Mutations in a minibinder against a WXG100 family type VII secretion target

Target sequence: MASWKAQILNSAATYKRAIQTGDFSKIQDDKSKYSDKDLKSMANEFPEVKVVMEDQATYHSGITDEHQAVTEDLESGHADKPTAIERVKAQGEKMKAESIANIDASTQRVLALLEGLPEDQQQRAADFWDALGNGFMLFWSTILTQVERIFEFVVEWLSQVWEQVKAAWQTVKGVWTQIWAWLQGLLS

Starting binder sequence: MSKDEKLEKQLAAVQDVMRELRRTMKKLRKSESSSGSNSFDRMQIKFDRSIISQFKPLMKVLEKELNQ

This is the structural model for those sequences.
């Protein structure tokens, strides 16, 4: 197996295990070593790799939209009557499963893209993908380890904290918008 | 489990989450002052801080409700 393929597959396995276990410490120990100039250069060289990350970000923002919809349904009282705690826990597991599935799909897209590149460019494209992926995963870890945990605690008190929950959702949406805008700006 | 024991356990769980959030905020402040060599790193720190800081007032309201 080519070295860059092993690198991409190892990163995907690391991301999926972190999502499954809630332990992102291995990813947190890795830091991007690329300057803004380097990232823009890589984005200009490999625009299709950047597109895969844009699509991954869009997919994951949809995952958080689903979670917001669950909290809105619970607050409005429209739910069929599973317990609110069971519904929030089920949504948390669904978020993890959807994230893992998208990481697998994104990984397959990137492997296919890199196969089509000149051999002497494949490793650099893989390094670019890893830089984007590690950064994305550090952000996503905040959602998975802090946001989801808090909503499990607040669900029985949802009407009492609803204004704060709405504000948190507005902040999450704003952050997704800025991530997407930043990715688009790399090609400037 | 008695009513008082249930409330005490819920409050302890909220306080543990608040403690973890405070630790994460402190870690991000240290990273912000020592790193930020590119816009990607700075953006990630900014986003993490924004999400976490929205949860501080949420958890304080919940803590207040549980103490009533």

The site is largely helical, with a hydrophobic stretch spanning target F139, I150, F153 and W182, and a nearby polar patch around target D36. The 68-residue binder meets it with helix 1, helix 2 and the loop between them. All structures and binding effects described here are computed estimates, untested by experiment. Mutations always refer to the binder, and each mutant is built on and compared with the current lead, initially the starting design.

(1) The binder bearing E20D and F47W is predicted to bind less well than the current lead. In the lead, E20 only grazes target Q146, while F47 rests on target F139 and V175. The larger indole may fit poorly there, but the mutant cannot be placed reliably on the target, so its contacts are unknown.

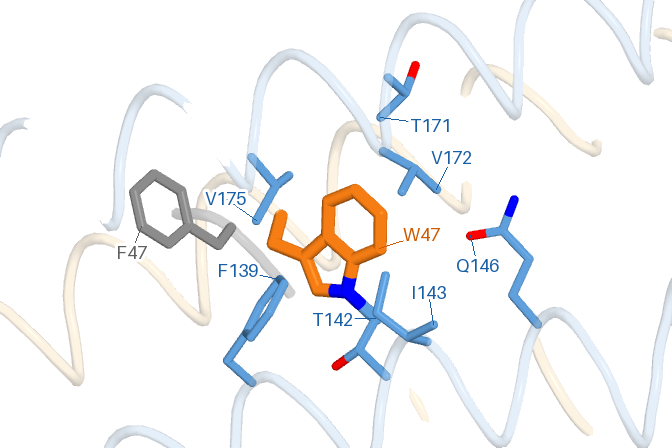
F47W near target F139, T142 and V175, with the old side chain in gray, the new one in orange and target residues in blue. Throughout, dashed lines are the polar contacts of just the one model drawn; a bond that most other predictions lack is treated as absent in the text.

(2) F47L with I52L has a strongly unfavorable computed effect, and the binding geometry becomes uncertain. Binder I52 has no lasting contact with the target, so the likelier cause is the loss of the F47 ring against target F139 and V175.

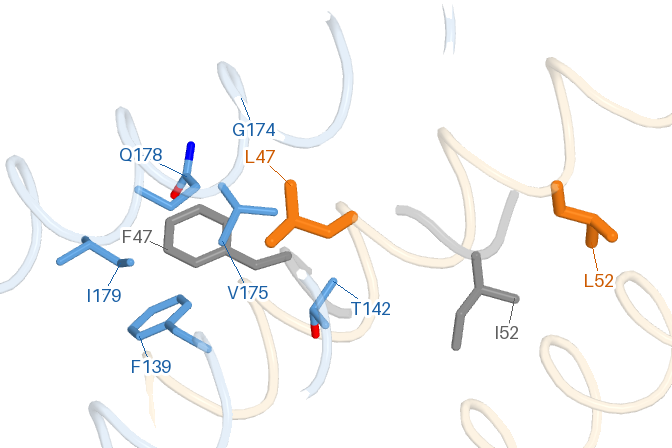
F47L and I52L, with target F139, T142 and V175.

(3) The Q10L, L21M mutant is expected to engage the target about as strongly as the current lead, and is not kept. Position 10 trades a hydrogen bond to target E156 for nonpolar contact with target F153, V154 and W157, perhaps an even exchange. Methionine at 21 lies against target Q146, as leucine does.

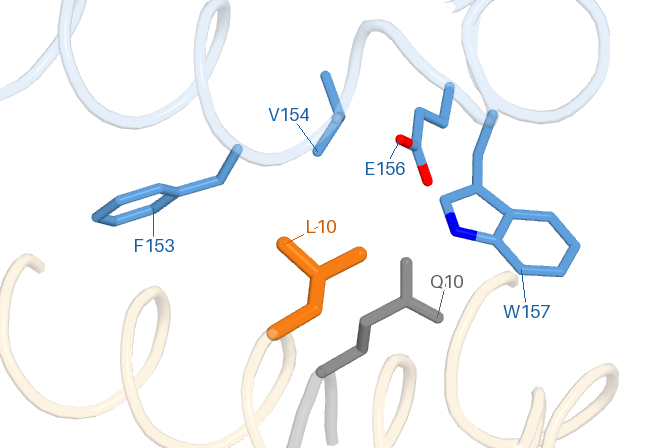
Q10L near target F153, V154, E156 and W157.

(4) Modeling suggests that with S39G and M43I the binder gains affinity. Glycine gives up the serine's side-chain hydrogen bonds to target D36 and W182 but keeps the backbone bond to D36, and binder S37 adds a backbone bond to the same residue. Position 43 shifts from target I179 and W182 to Q178 and I179. The start of helix 2 may settle more snugly, though the two contributions cannot be separated. This mutant becomes the current lead.

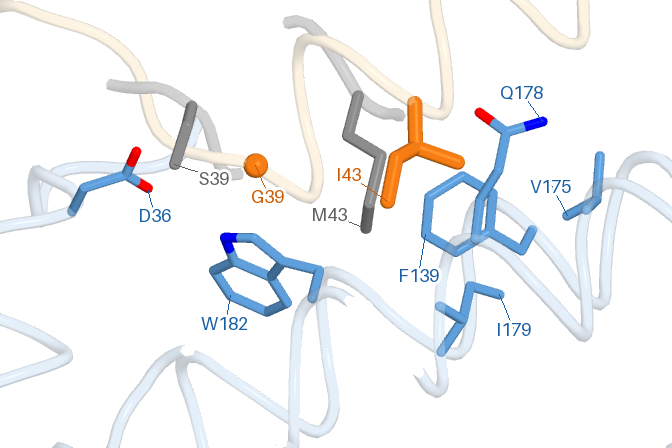
M43I and S39G, with target D36, Q178, I179 and W182.

(5) The binder carrying D48L and Q54F is predicted to bind far less well than the current lead. L48 makes firmer contact with target T142, and position 54 moves from target A167 to I150 and Q164. Despite new polar contacts to target R149 and L138, the binder loop loses its hold on target Y34, S35 and D36. The added hydrophobic bulk may shift the binder away from that patch.

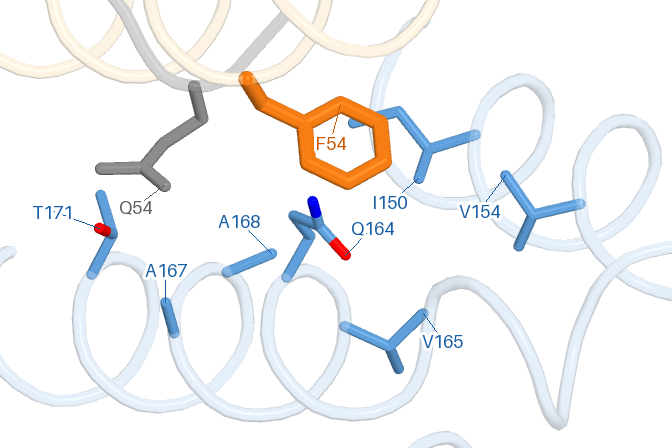
Q54F near target I150, Q164 and A167.

(6) F47V with L62F is unfavorable for modeled binding. In the lead, F47 fills a pocket lined by target F139, T142, I143, T171, V172 and V175, of which valine reaches only F139 and V175. F62 adds target V154 to its contact with W157, while binder I51, L58 and V61 each lose some packing. An underfilled pocket is a plausible cause.

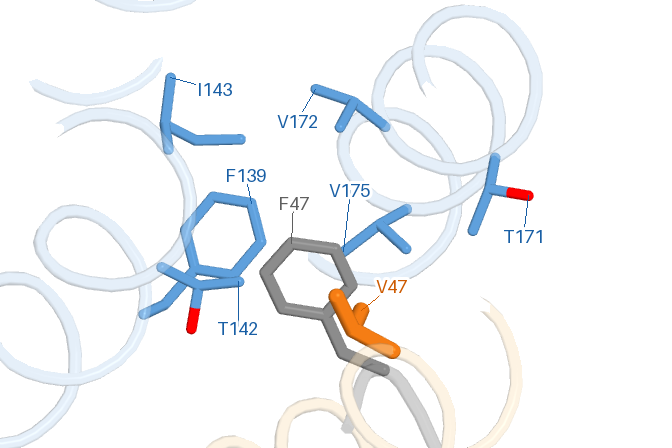
F47V among target F139, T142, I143, T171, V172 and V175.

(7) The I51V, F55K mutant is expected to engage the target far more weakly than the current lead. The shorter V51 loses target T171 and only brushes Q146. F55 has no persistent target contact in this lead, but its replacement puts a positive charge near target R149. Repulsion and lost packing probably both matter, and the salt bridge from binder K6 to target E156 also disappears.

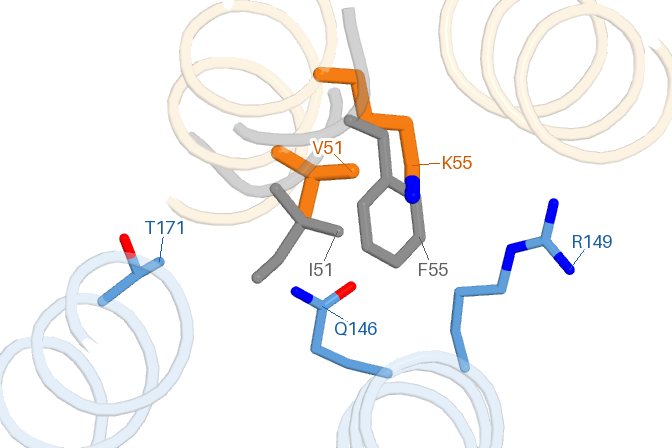
I51V and F55K, with target Q146, R149 and T171.

(8) With R42I and Q44N, the binder loses much of its modeled affinity. Isoleucine cannot reproduce the salt bridge from R42 to target D36. Q44 hydrogen bonds to target T142 and the F139 backbone, whereas the shorter asparagine merely leans on target L138 and F139. Either polar loss could account for the drop.

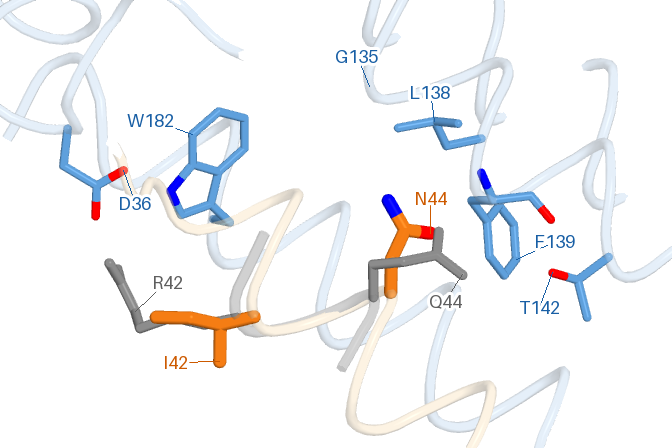
Q44N and R42I, with target D36, L138, F139 and T142.

(9) The binder bearing Q44F and Q54D is predicted to bind far worse than the current lead, with no dependable placement on the target. A phenyl ring cannot make the hydrogen bonds of Q44 to target F139 and T142. What aspartate does at position 54, where glutamine touches target A167, cannot be read from this mutant.

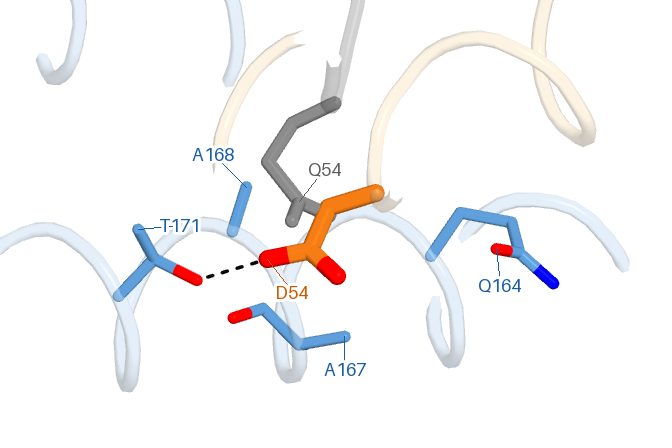
Q54D near target Q164, A167, A168 and T171.

(10) R42L with Q44E has a large unfavorable computed effect, and the complex is poorly defined. Leucine removes the charge that pairs with target D36. Glutamate has the reach of glutamine but lacks its amide hydrogens, so it probably cannot bond to the backbone carbonyl of target F139.

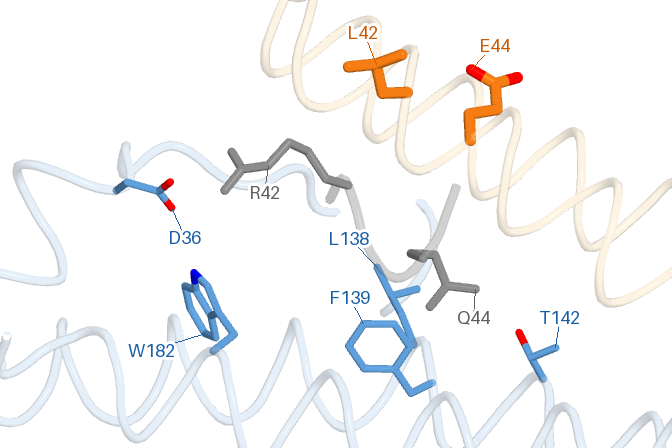
Q44E and R42L, overlaid on the earlier design's pose, with target D36, F139 and T142.

(11) The S53G, Q54D mutant is expected to engage the target more strongly than the current lead. Neither serine nor glycine at 53 holds a target contact. D54 keeps target A167, adds A168 and hydrogen bonds to T171, suggesting that a short acceptor suits this spot. Binder F55 now meets target A168 and binder Q10 bonds to target E156, although the backbone bond from binder S37 is lost. The result points to Q44F as the likelier liability in mutant 9. Both mutations pass into the new lead.

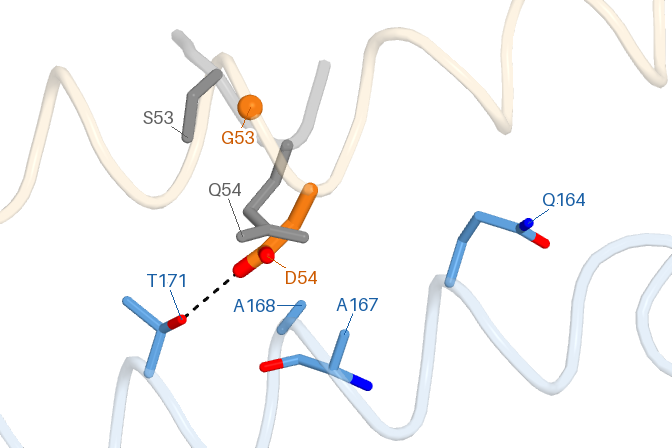
Q54D and S53G, with target A167, A168 and T171.

(12) Modeling suggests that with L7Y and R42Y the binder loses a great deal of affinity, and no reliable complex emerges. In the lead, L7 lies against target W157, where tyrosine may be too bulky. Tyrosine at 42 also cannot form the salt bridge to target D36.

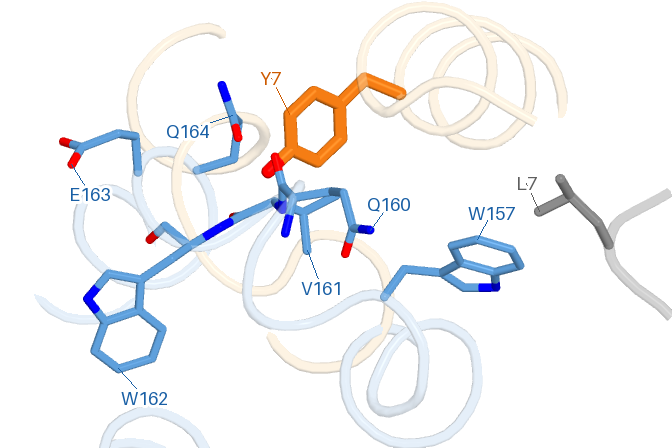
L7Y, overlaid on the earlier design's pose, near target W157, Q160 and V161.

(13) The binder carrying V14P and E65Q is predicted to bind far less well than the current lead, and its orientation is unresolved. V14 sits within helix 1 against target I150 and F153, and proline, lacking a backbone amide hydrogen, probably distorts that helix. The change to E65, which touches target W157, is chemically milder.

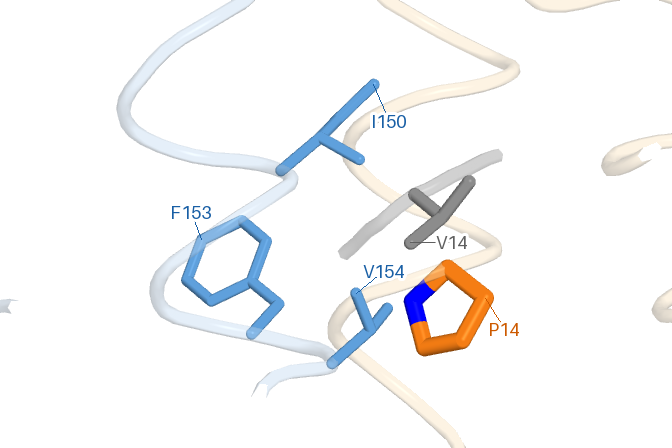
V14P, overlaid on the earlier design's pose, near target I150, F153 and V154.

(14) G36Q with S50D is roughly neutral for computed binding, and the lead is unchanged. Binder G36 skims target K33, Y34 and S35, while glutamine settles against K33. Position 50 only grazes target T171 as either residue. Both positions appear peripheral.

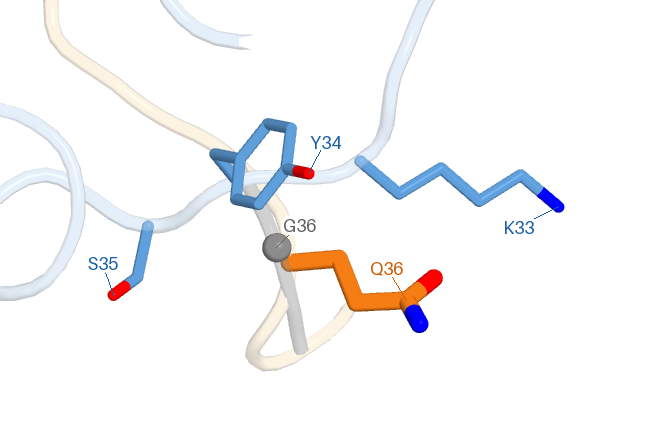
G36Q near target K33, Y34 and S35.

(15) The L21M, S37G mutant is expected to engage the target about as strongly as the current lead, and is set aside. M21 again preserves the contact with target Q146, and position 37 remains at the fringe of target Y34, S35 and D36. Binder S31 gains a hydrogen bond to target K33 and binder E20 leaves target Q146, with little apparent net effect.

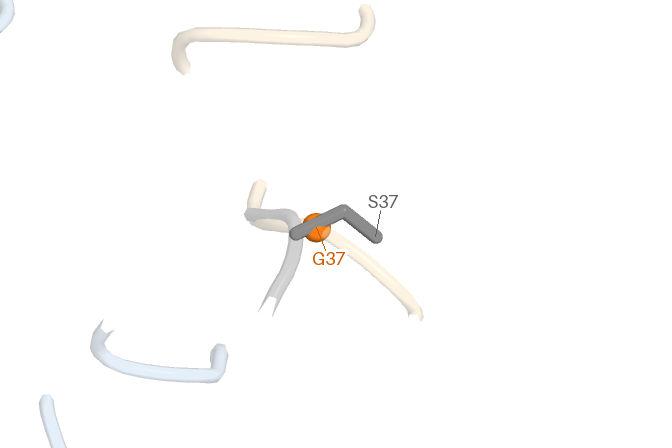
S37G, with no target residue near enough to be drawn.

(16) With D41E and F47M, modeled affinity falls. The longer E41 loses the salt bridge that D41 makes with target K31, despite having the same charge. M47 reaches only target T142 and V175, suggesting that a flexible chain fills the pocket less well than a phenyl ring.

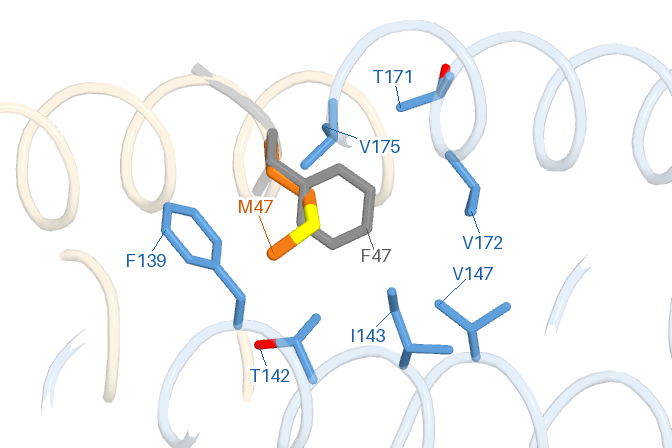
F47M among target F139, T142, I143 and V175.

(17) The binder bearing F40I and R42K is predicted to bind far worse than the current lead and cannot be positioned with confidence. F40 spans target L132, G135, F136, I179 and W182, a surface isoleucine is probably too small to cover. Lysine keeps the charge at 42 but may not match the reach and geometry of arginine toward target D36.

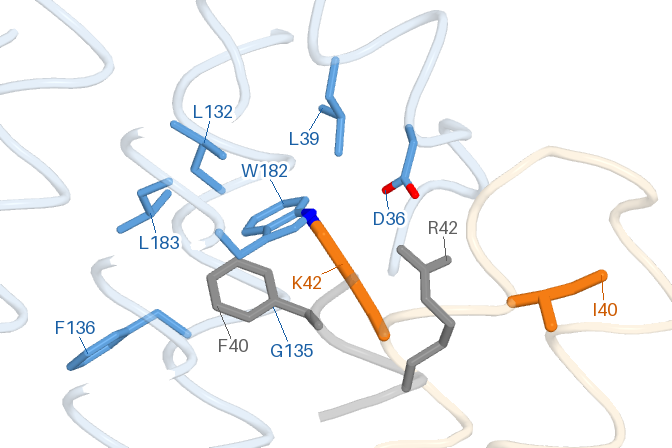
F40I and R42K, overlaid on the earlier design's pose, with target D36, L132, F136 and W182.

(18) A13K with V17I is favorable for predicted binding. Lysine keeps the contact of position 13 with target F153, presumably through its aliphatic stem. Isoleucine at 17 retains target Q146 and I150 and also reaches F153. Binder Q10 loses hydrogen bonds to target E156 and W157 but packs against W157, and binder L62 gains target V161. Fuller nonpolar contact may outweigh these losses and the approach of binder K3 to the like-charged target K81. Both mutations are kept.

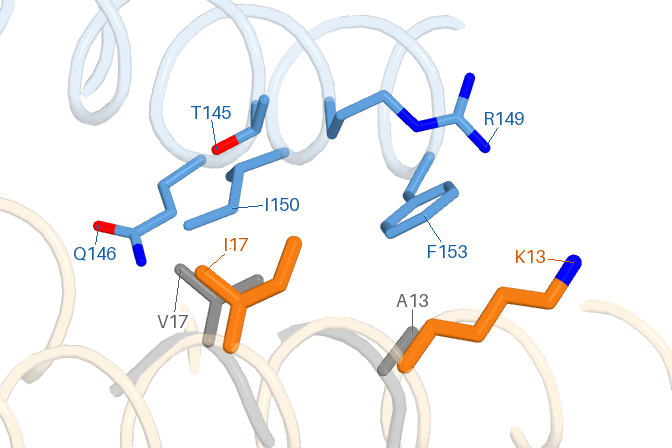
V17I and A13K, with target Q146, I150 and F153.

Mutant 18 is the best design overall. It carries A13K, V17I, S39G, M43I, S53G and Q54D, has a confidently modeled interface and is predicted to bind far better than the starting design.

Final binder sequence: MSKDEKLEKQLAKVQDIMRELRRTMKKLRKSESSSGSNGFDRIQIKFDRSIIGDFKPLMKVLEKELNQ

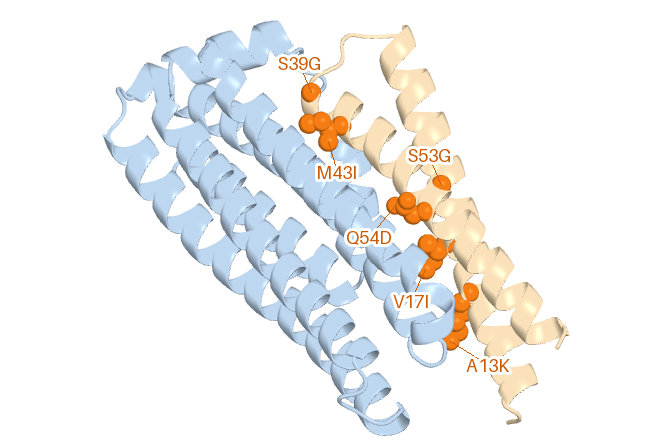
The final complex, with the target in pale blue, the binder in pale orange and side chains that differ from the start as orange spheres.

Because mutations came in pairs, preferences at single positions are inferences. The predictions favor phenylalanine at binder position 47, in the pocket around target F139 and V175, where every mutant with a larger or smaller residue fares worse. They also favor F40 against target F136 and W182, with I43, I51, F55, L58 and L62 continuing the hydrophobic face of helix 2. On helix 1, they favor L7 against target W157, and V14 and I17 against target I150 and F153.

The preferred polar contacts appear to depend on length as well as chemistry: binder R42 to target D36, D41 to target K31, Q44 to target T142 and the F139 backbone, and D54 to target T171. Glycine at 39 suffices for the backbone bond to target D36, and positions 10, 21, 36, 37 and 50 tolerate the changes tried. The models argue against replacing R42 or Q44, placing proline within helix 1, adding hydrophobic bulk at 48 and 54 together, or bringing a positive charge at 55 close to target R149.